The surface our binder covers is built from two short stretches of helix, with a neighbouring loop and strand. It offers a patch of small and hydrophobic side chains flanked by charged ones, many of them arginines. It belongs to a DUF3240 domain-containing protein from Alphaproteobacteria.

Here is the target: MTPVTLTLAAPRALEEKLVQFLLEDEVAGAAGFTIRESVAYGRALEFRTVSERIGGRIRQIEIRLALTADVAPPLIERLRSAVSDGSVTWRVATVSASGTLG

And here is our starting point, a 94-residue minibinder: NNLKNKKYRFIIKIIKLSPNAEDYEELVEEFIKKVKDVTLDEFMDAYEKFIEKLLEEDPNIEIINKIDEDGKKDTITFKEGDKVLEIEIEIIPV

Computed backbone of the complex, before any changes:
């Protein structure tokens, strides 16, 4: 069972929809997740609005889930079915080690 | 001048409205009231709340953004089946 982190990046307006879906999903709800607000900068960014172009940044949420490599792809497919939105991106990164201090 | 404090006039026009989209129209009118001579962050806060309300009405709404050729106006289409709202947003420094 290879530990992975699934990270979702989405427009901030989608937070409630994504949280509701993830809490109701058996895998994501059991694993739990964290959310942080973020702001993306970069010359390669594709701004979707004039406001973003003027500000030079994209306002996002990032949601992270600690999963195993076998459960992340099916969860991504369930998310794709429920939230078919090209503004939501995902990535999966392997975790070399994790634990608690107590 | 600090970009956070710079104000813009956001001119919002409804370009398309299907007969079954009166609930969308009410949400646009509420949104328009909040974005007269505001900062970019204030606009984005109001826009995000507007989108959240649309999603509460129609969770599968399709949102299509297009910036015009000269980069000065947004055209945004909100669509679910035959239910359509399209708005144009022009941004003018104040």
């Amino acid at each position: 069972m290879t530990p992975v982190t699934l990270t979702l990046a989405a427009p901030r307006a989608l937070e409630e929809k994504l949280v509701q879906f993830l809490l109701e999903d058996e895998v994501a709800g059991a694993a739990g997740f964290t959310i942080r607000e973020s702001v993306a900068y970069g010359r390669a960014l594709e701004f979707r609005t004039v406001s973003e172009r003027i500000g030079g940044r994209i306002r996002q949420i990032e949601i992270r889930l600690a999963l195993t490599a076998d459960v992340a792809p099916p969860l991504i497919e369930r998310l794709r079915s429920a939230v078919s939105d090209g503004s939501v991106t995902w990535r999966v990164a392997t975790v070399s080690a994790s634990g608690t201090l107590g | 001048n600090n970009l956070k404090n710079k104000k813009y006039r956001f001119i919002i026009k409804i370009i398309k409205l299907s007969p079954n989209a009166e609930d969308y129209e009410e949400l646009v009118e509420e949104f328009i009231k909040k974005v007269k001579d505001v900062t970019l962050d204030e606009f984005m806060d109001a826009y995000e709340k507007f989108i959240e309300k649309l999603l509460e009405e129609d969770p599968n709404i399709e949102i299509i953004n297009k910036i015009d050729e000269d980069g000065k106006k947004d055209t945004i289409t909100f669509k679910e089946g035959d239910k359509v709202l399209e708005i144009e947003i022009e941004i003018i420094p104040v």

The binder meets this surface mainly with its second helix and its strands. Every structure and binding effect here is a prediction, unmeasured and possibly mistaken. We compare each variant with the current lead, initially the starting design.

## Variant 1: positions 52 and 74

Changing glutamate 52 to tryptophan and aspartate 74 to threonine makes predicted binding much weaker. In the lead, Glu52 sits on the second helix against the target's Ala13. Asp74, on the third strand, rests on the target's Thr49 and Val50 and hydrogen bonds to the Val50 backbone. The variant has no reliable pose, and either substitution could be responsible.

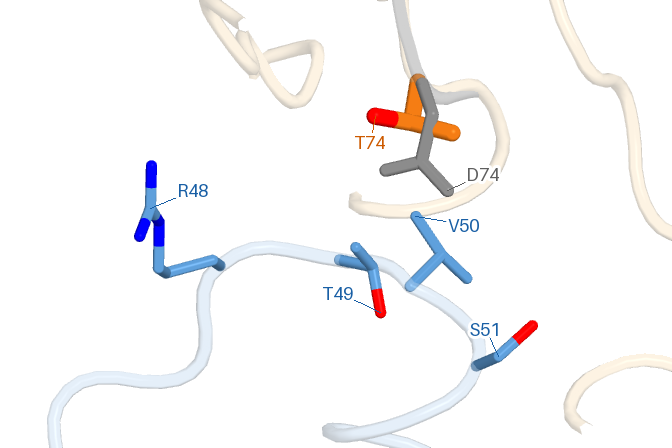
Aspartate 74 to threonine, overlaid on the earlier pose near target Thr49 and Val50, with the old side chain gray, the new one orange and target residues blue. Dashes in these pictures mark polar contacts in a single prediction; the description keeps to bonds found in a majority of the models.

## Variant 2: position 73

With lysine 73 to phenylalanine, the binder is expected to hold the target far more loosely. This loop lysine only grazes the target's Val50, yet with an aromatic ring there, no dependable pose emerges. So light a contact doesn't explain so large a loss.

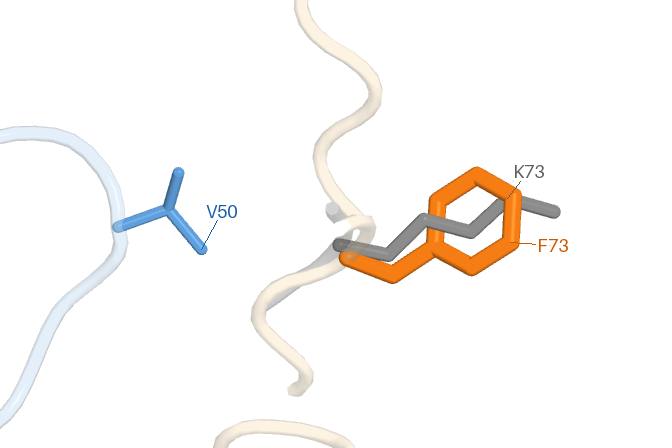
Lysine 73 to phenylalanine, overlaid on the earlier pose beside target Val50.

## Variant 3: position 55

The likely effect of leucine 55 to alanine is no real change in predicted binding. The leucine, on the second helix, brushes the target's Ala13, Leu14 and Lys17, whereas the alanine lies against its Glu16. The binder's Glu48 gains a salt bridge to the target's Arg12, while binder residues 52, 56 and 59 lose contacts. These shifts may cancel, and we keep the leucine.

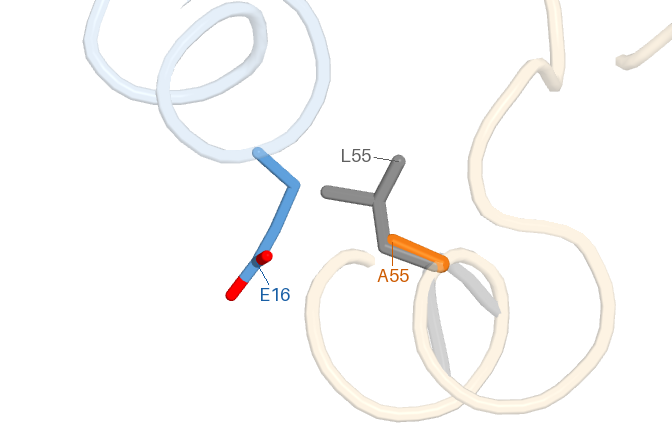
Leucine 55 to alanine near target Glu16, with the old binder overlaid on the new pose.

## Variant 4: position 48

Glutamate 48 to alanine makes computed binding much weaker. This glutamate reaches from the second helix to form a salt bridge with the target's Arg59. Alanine can't pair with an arginine, and the modelled complex becomes uncertain, which suggests the bridge is an anchor.

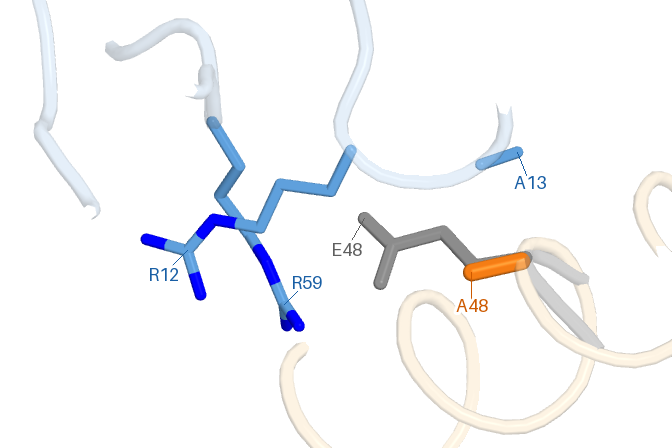
Glutamate 48 to alanine, overlaid on the earlier pose near target Arg12, Ala13 and Arg59.

## Variant 5: positions 8 and 67

Take tyrosine 8 to glutamate and isoleucine 67 to phenylalanine, and the predicted grip is far looser. Tyr8, on the first strand, covers the target's Ile54. Ile67, on the second, nestles among its Arg48, Thr49, Val50 and Arg53. No convincing pose remains. A charge against Ile54 or an oversized ring at 67 could each be the cause.

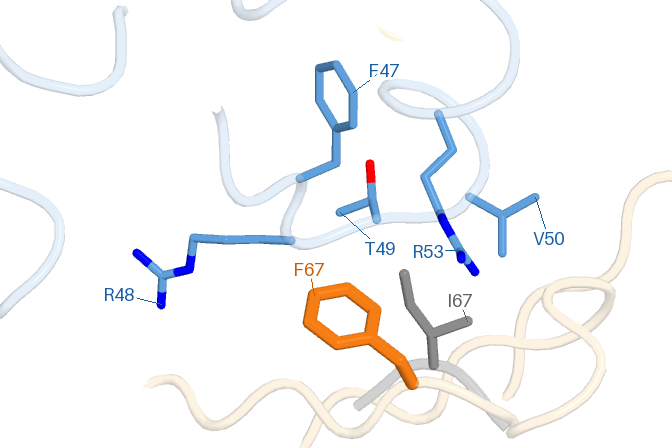
Isoleucine 67 to phenylalanine, overlaid on the earlier pose among target Arg48, Thr49, Val50 and Arg53.

## Variant 6: positions 52 and 56

The expected effect of glutamate 52 to glutamine and glutamate 56 to arginine is stronger binding. Both helix glutamates sit close to the target's Glu16, like charge against like. Gln52 sheds its charge while staying against the target's Ala13, and Arg56 forms a salt bridge with Glu16. Trading repulsion for attraction plausibly explains the gain, though we can't divide the credit. This becomes the current lead.

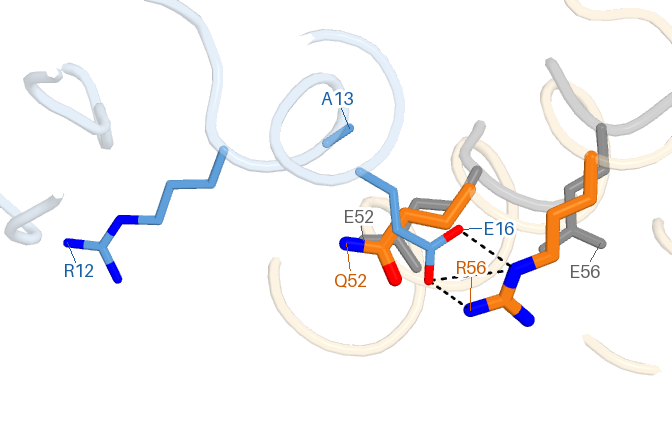
Glutamate 52 to glutamine and glutamate 56 to arginine, near target Arg12, Ala13 and Glu16.

## Variant 7: positions 45 and 74

Aspartate 45 to serine with aspartate 74 to alanine makes modelled binding much weaker. Asp45, on the second helix, is another salt-bridge partner of the target's Arg59, and Asp74 holds the backbone of its Val50. The substitutions remove a carboxylate from each of two separate sites, and the complex can no longer be placed with confidence.

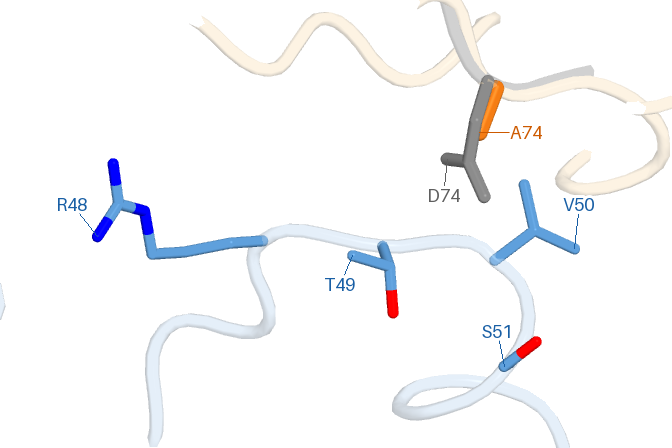
Aspartate 74 to alanine, overlaid on the earlier pose near target Thr49 and Val50.

## Variant 8: position 47

With tyrosine 47 to glutamate, the binder is predicted to hold the target more tightly. Neither residue at this second-helix position touches the target consistently, although the binder's Met44 now leans on the target's Ser51. Perhaps the helix settles differently, or extra negative charge suits an arginine-rich surface, but direct contacts don't explain the gain. We carry Glu47 into the current lead.

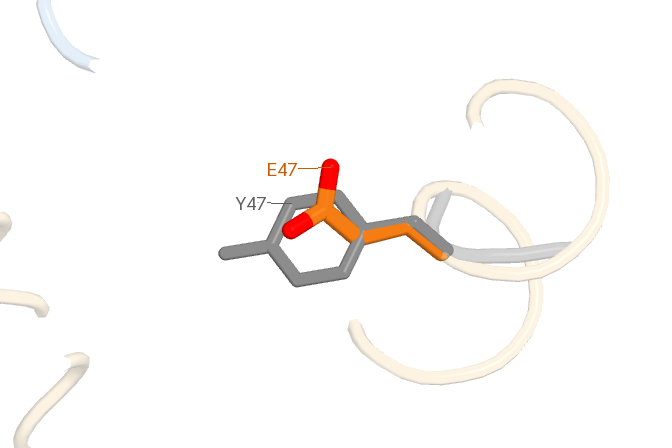
Tyrosine 47 to glutamate, with no target residue close enough to draw.

## Variant 9: positions 48 and 74

The likely effect of glutamate 48 to glutamine and aspartate 74 to isoleucine is far weaker computed binding. In the current lead, Glu48 lies against the target's Arg12 as well as pairing with its Arg59. Glutamine gives up the charge, and isoleucine's side chain can't hydrogen bond to the target's Val50 backbone. With both sites altered, no trustworthy pose appears.

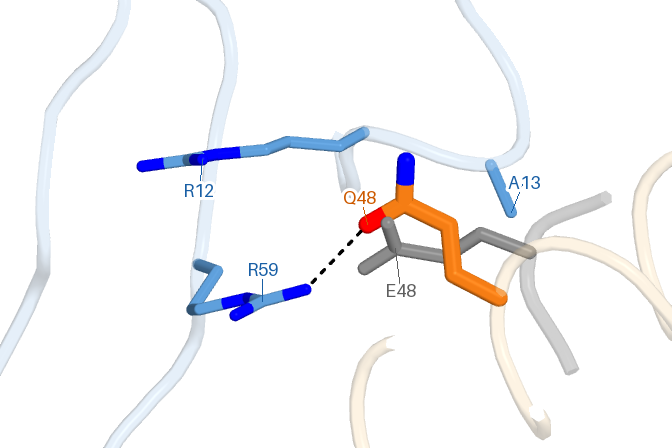
Glutamate 48 to glutamine, near target Arg12, Ala13 and Arg59.

## Variant 10: positions 48 and 73

Glutamate 48 to tyrosine with lysine 73 to serine makes predicted binding much weaker. Tyrosine can't supply the salt bridge to the target's Arg59, and serine replaces a lysine that skims its Val50. The pose is again unresolved. Since positions 48 and 73 have each proved sensitive alone, we can't blame just one.

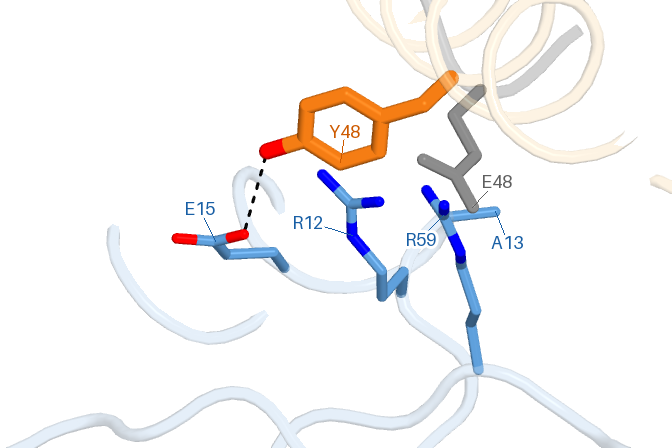
Glutamate 48 to tyrosine, near target Arg12, Ala13, Glu15 and Arg59.

## Variant 11: positions 74 and 91

Given aspartate 74 to glutamate and isoleucine 91 to valine, the binder is expected to bind about as well as the current lead. Glu74 preserves the aspartate's packing and its hydrogen bond to the target's Val50 backbone. On the fourth strand, Val91 still meets the target's Val50 and Ile54 but loses Ser51, while the binder's Glu48 adds a salt bridge to the target's Arg12. The chemistry is largely conserved, and the lead stands.

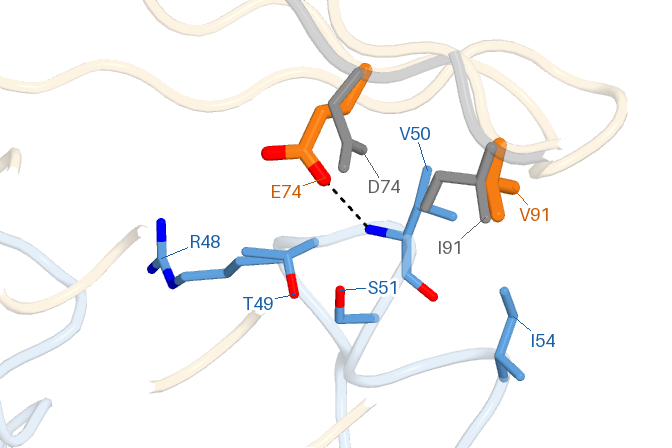
Aspartate 74 to glutamate and isoleucine 91 to valine, near target Thr49, Val50, Ser51 and Ile54.

## Variant 12: positions 45 and 48

The predicted effect of aspartate 45 to asparagine and glutamate 48 to glutamine is weaker binding. Both salt bridges to the target's Arg59 become hydrogen bonds. Gln48 also touches the target's Arg12 and Ala13, and the binder's Leu3 reaches its Ile54, but that doesn't compensate. Amides keep the shape of these acids, so the charge seems to be what's missing.

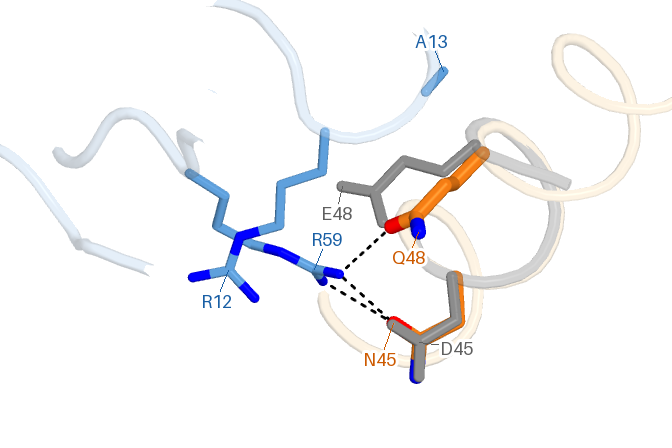
Aspartate 45 to asparagine and glutamate 48 to glutamine, near target Arg12, Ala13 and Arg59.

## Variant 13: position 48

Glutamate 48 to aspartate leaves modelled binding about the same. The shorter side chain loses its packing against the target's Arg12 but keeps the salt bridge to Arg59. Charge apparently matters more than length here. The lead retains glutamate.

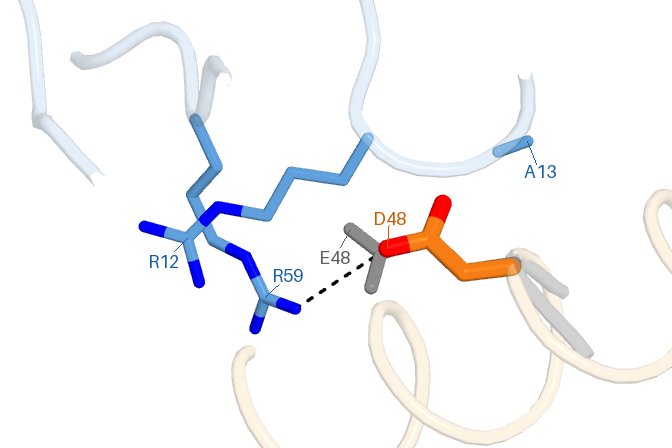
Glutamate 48 to aspartate, near target Arg12, Ala13 and Arg59.

## Variant 14: position 73

With lysine 73 to arginine, the binder is computed to hold the target much as the current lead does. Both residues only graze the target's Val50. A long, positive side chain seems to suit this loop, and we stay with lysine.

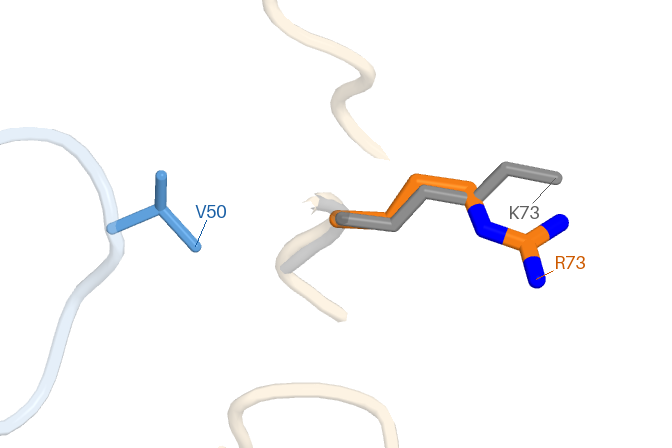
Lysine 73 to arginine, beside target Val50.

## Variant 15: positions 8 and 67

The likely effect of tyrosine 8 to arginine and isoleucine 67 to valine is weaker predicted binding. Arg8 makes only glancing contact with the target's Ile54, where the tyrosine rests firmly. Val67 keeps the target's Thr49, Val50 and Arg53 but no longer reaches its Arg48. Packing thins at both positions, and either could account for the loss.

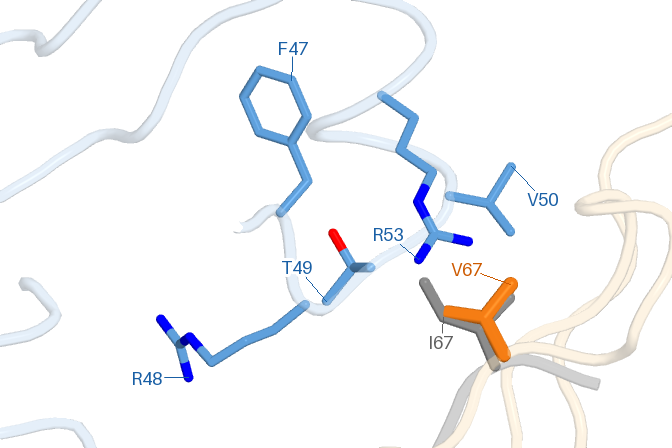
Isoleucine 67 to valine, among target Arg48, Thr49, Val50 and Arg53.

## Variant 16: positions 59 and 91

Proline 59 to tyrosine with isoleucine 91 to alanine makes predicted binding stronger. The proline, in a loop, offers just a backbone hydrogen bond to the target's Lys17. Tyr59 keeps it, adds a hydrogen bond to the Lys17 backbone, and lies against both Lys17 and Gln20. Meanwhile Ala91 loses the target's Ser51 and only brushes Val50 and Ile54. The contacts point toward the tyrosine, but neither substitution is tested alone. Both enter the current lead.

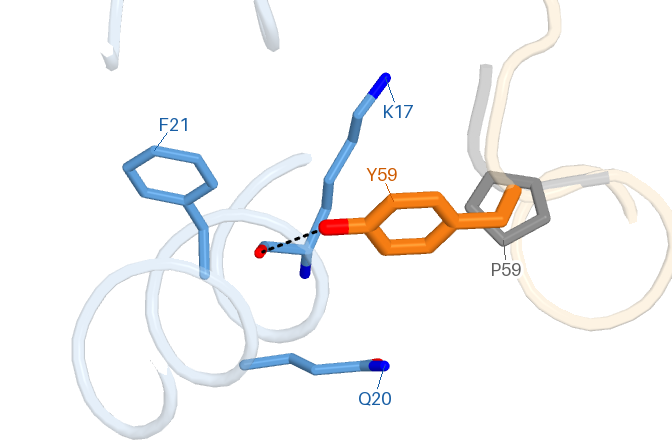
Proline 59 to tyrosine, near target Lys17, Gln20 and Phe21.

## Variant 17: position 8

After tyrosine 8 to phenylalanine, the binder is expected to bind just about like the current lead. Either ring covers the target's Ile54, so the hydroxyl appears dispensable. The lead keeps its tyrosine.

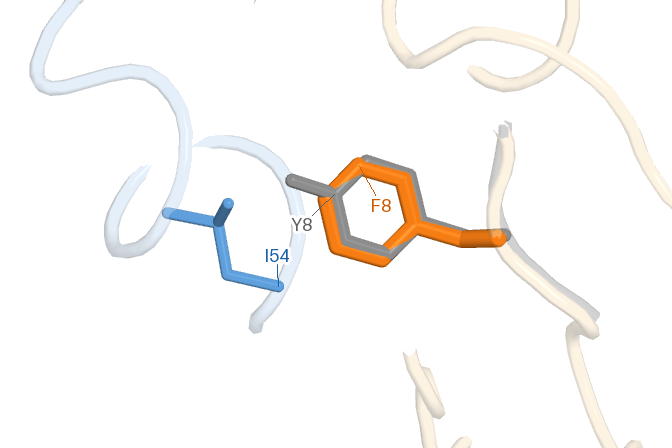
Tyrosine 8 to phenylalanine, beside target Ile54.

## Variant 18: positions 32 and 74

The computed effect of isoleucine 32 to glutamine and aspartate 74 to glutamate is weaker binding. Position 32, on the first helix, has no stable target contact either way, and Glu74 keeps the aspartate's contacts. Elsewhere, the binder's Asp41 loses its salt bridge to the target's Arg59, and its Ile67 slips off the target's Arg48. Glu74 is tolerated in variant 11, so Gln32 may be disturbing the fold, but the pair can't be separated.

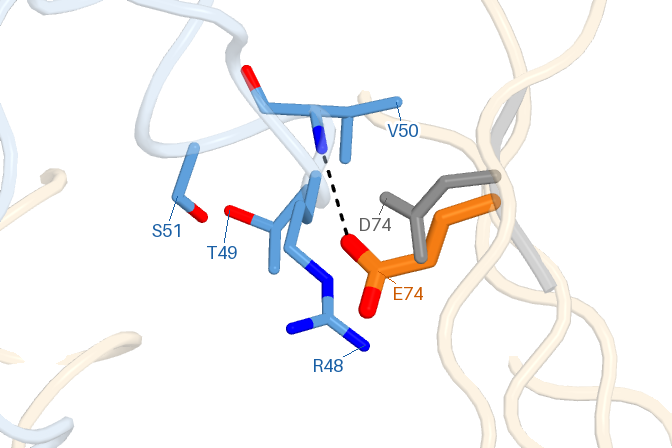
Aspartate 74 to glutamate, near target Thr49 and Val50.

## What this target wants

The best design overall is variant 16: NNLKNKKYRFIIKIIKLSPNAEDYEELVEEFIKKVKDVTLDEFMDAEEKFIQKLLREDYNIEIINKIDEDGKKDTITFKEGDKVLEIEIEAIPV

It carries Glu47, Gln52, Arg56, Tyr59 and Ala91, has a confidently modelled interface, and is predicted to bind far better than the starting design.

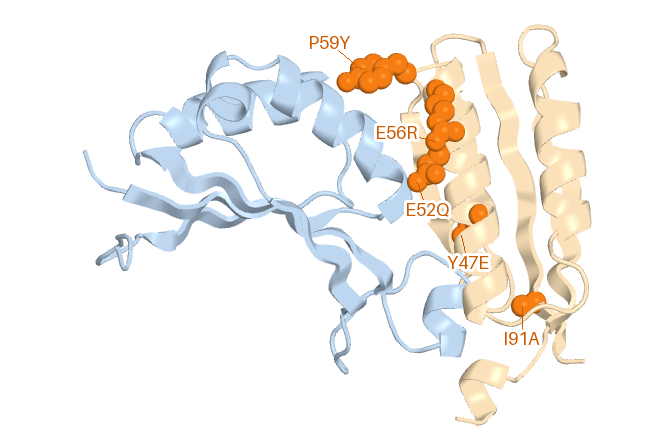
The whole final complex, with the target pale blue, the binder pale orange and the side chains that differ from the start as orange spheres.

The predictions favor a cluster of acids, at binder positions 41, 45 and 48, facing the target's Arg59, with Asp41 also engaging its Arg57. Position 48 takes either acid, but every variant that neutralizes it fares worse. Near the target's Glu16, they favor a neutral 52 and a positive 56 over two acids. Tyrosine at binder position 59, tested with alanine at 91, extends the interface to the target's Lys17 and Gln20. Glutamate at binder position 47 is favored too, for unclear reasons.

Over the target's stretch from Arg48 to Ile54, the preferred binder has an aromatic ring at 8 and isoleucine at 67, alongside the untested Leu40, Phe43 and Met44. It also has an acid at 74, ideally aspartate, to hold the target's Val50 backbone, and lysine or arginine at 73. Position 91 can be small. The things to avoid are lost charge opposite the target's Arg59, phenylalanine at binder position 73 and, on the evidence of paired substitutions only, charge at 8, a size change at 67, tryptophan at 52, glutamine at 32 or a neutral residue at 74.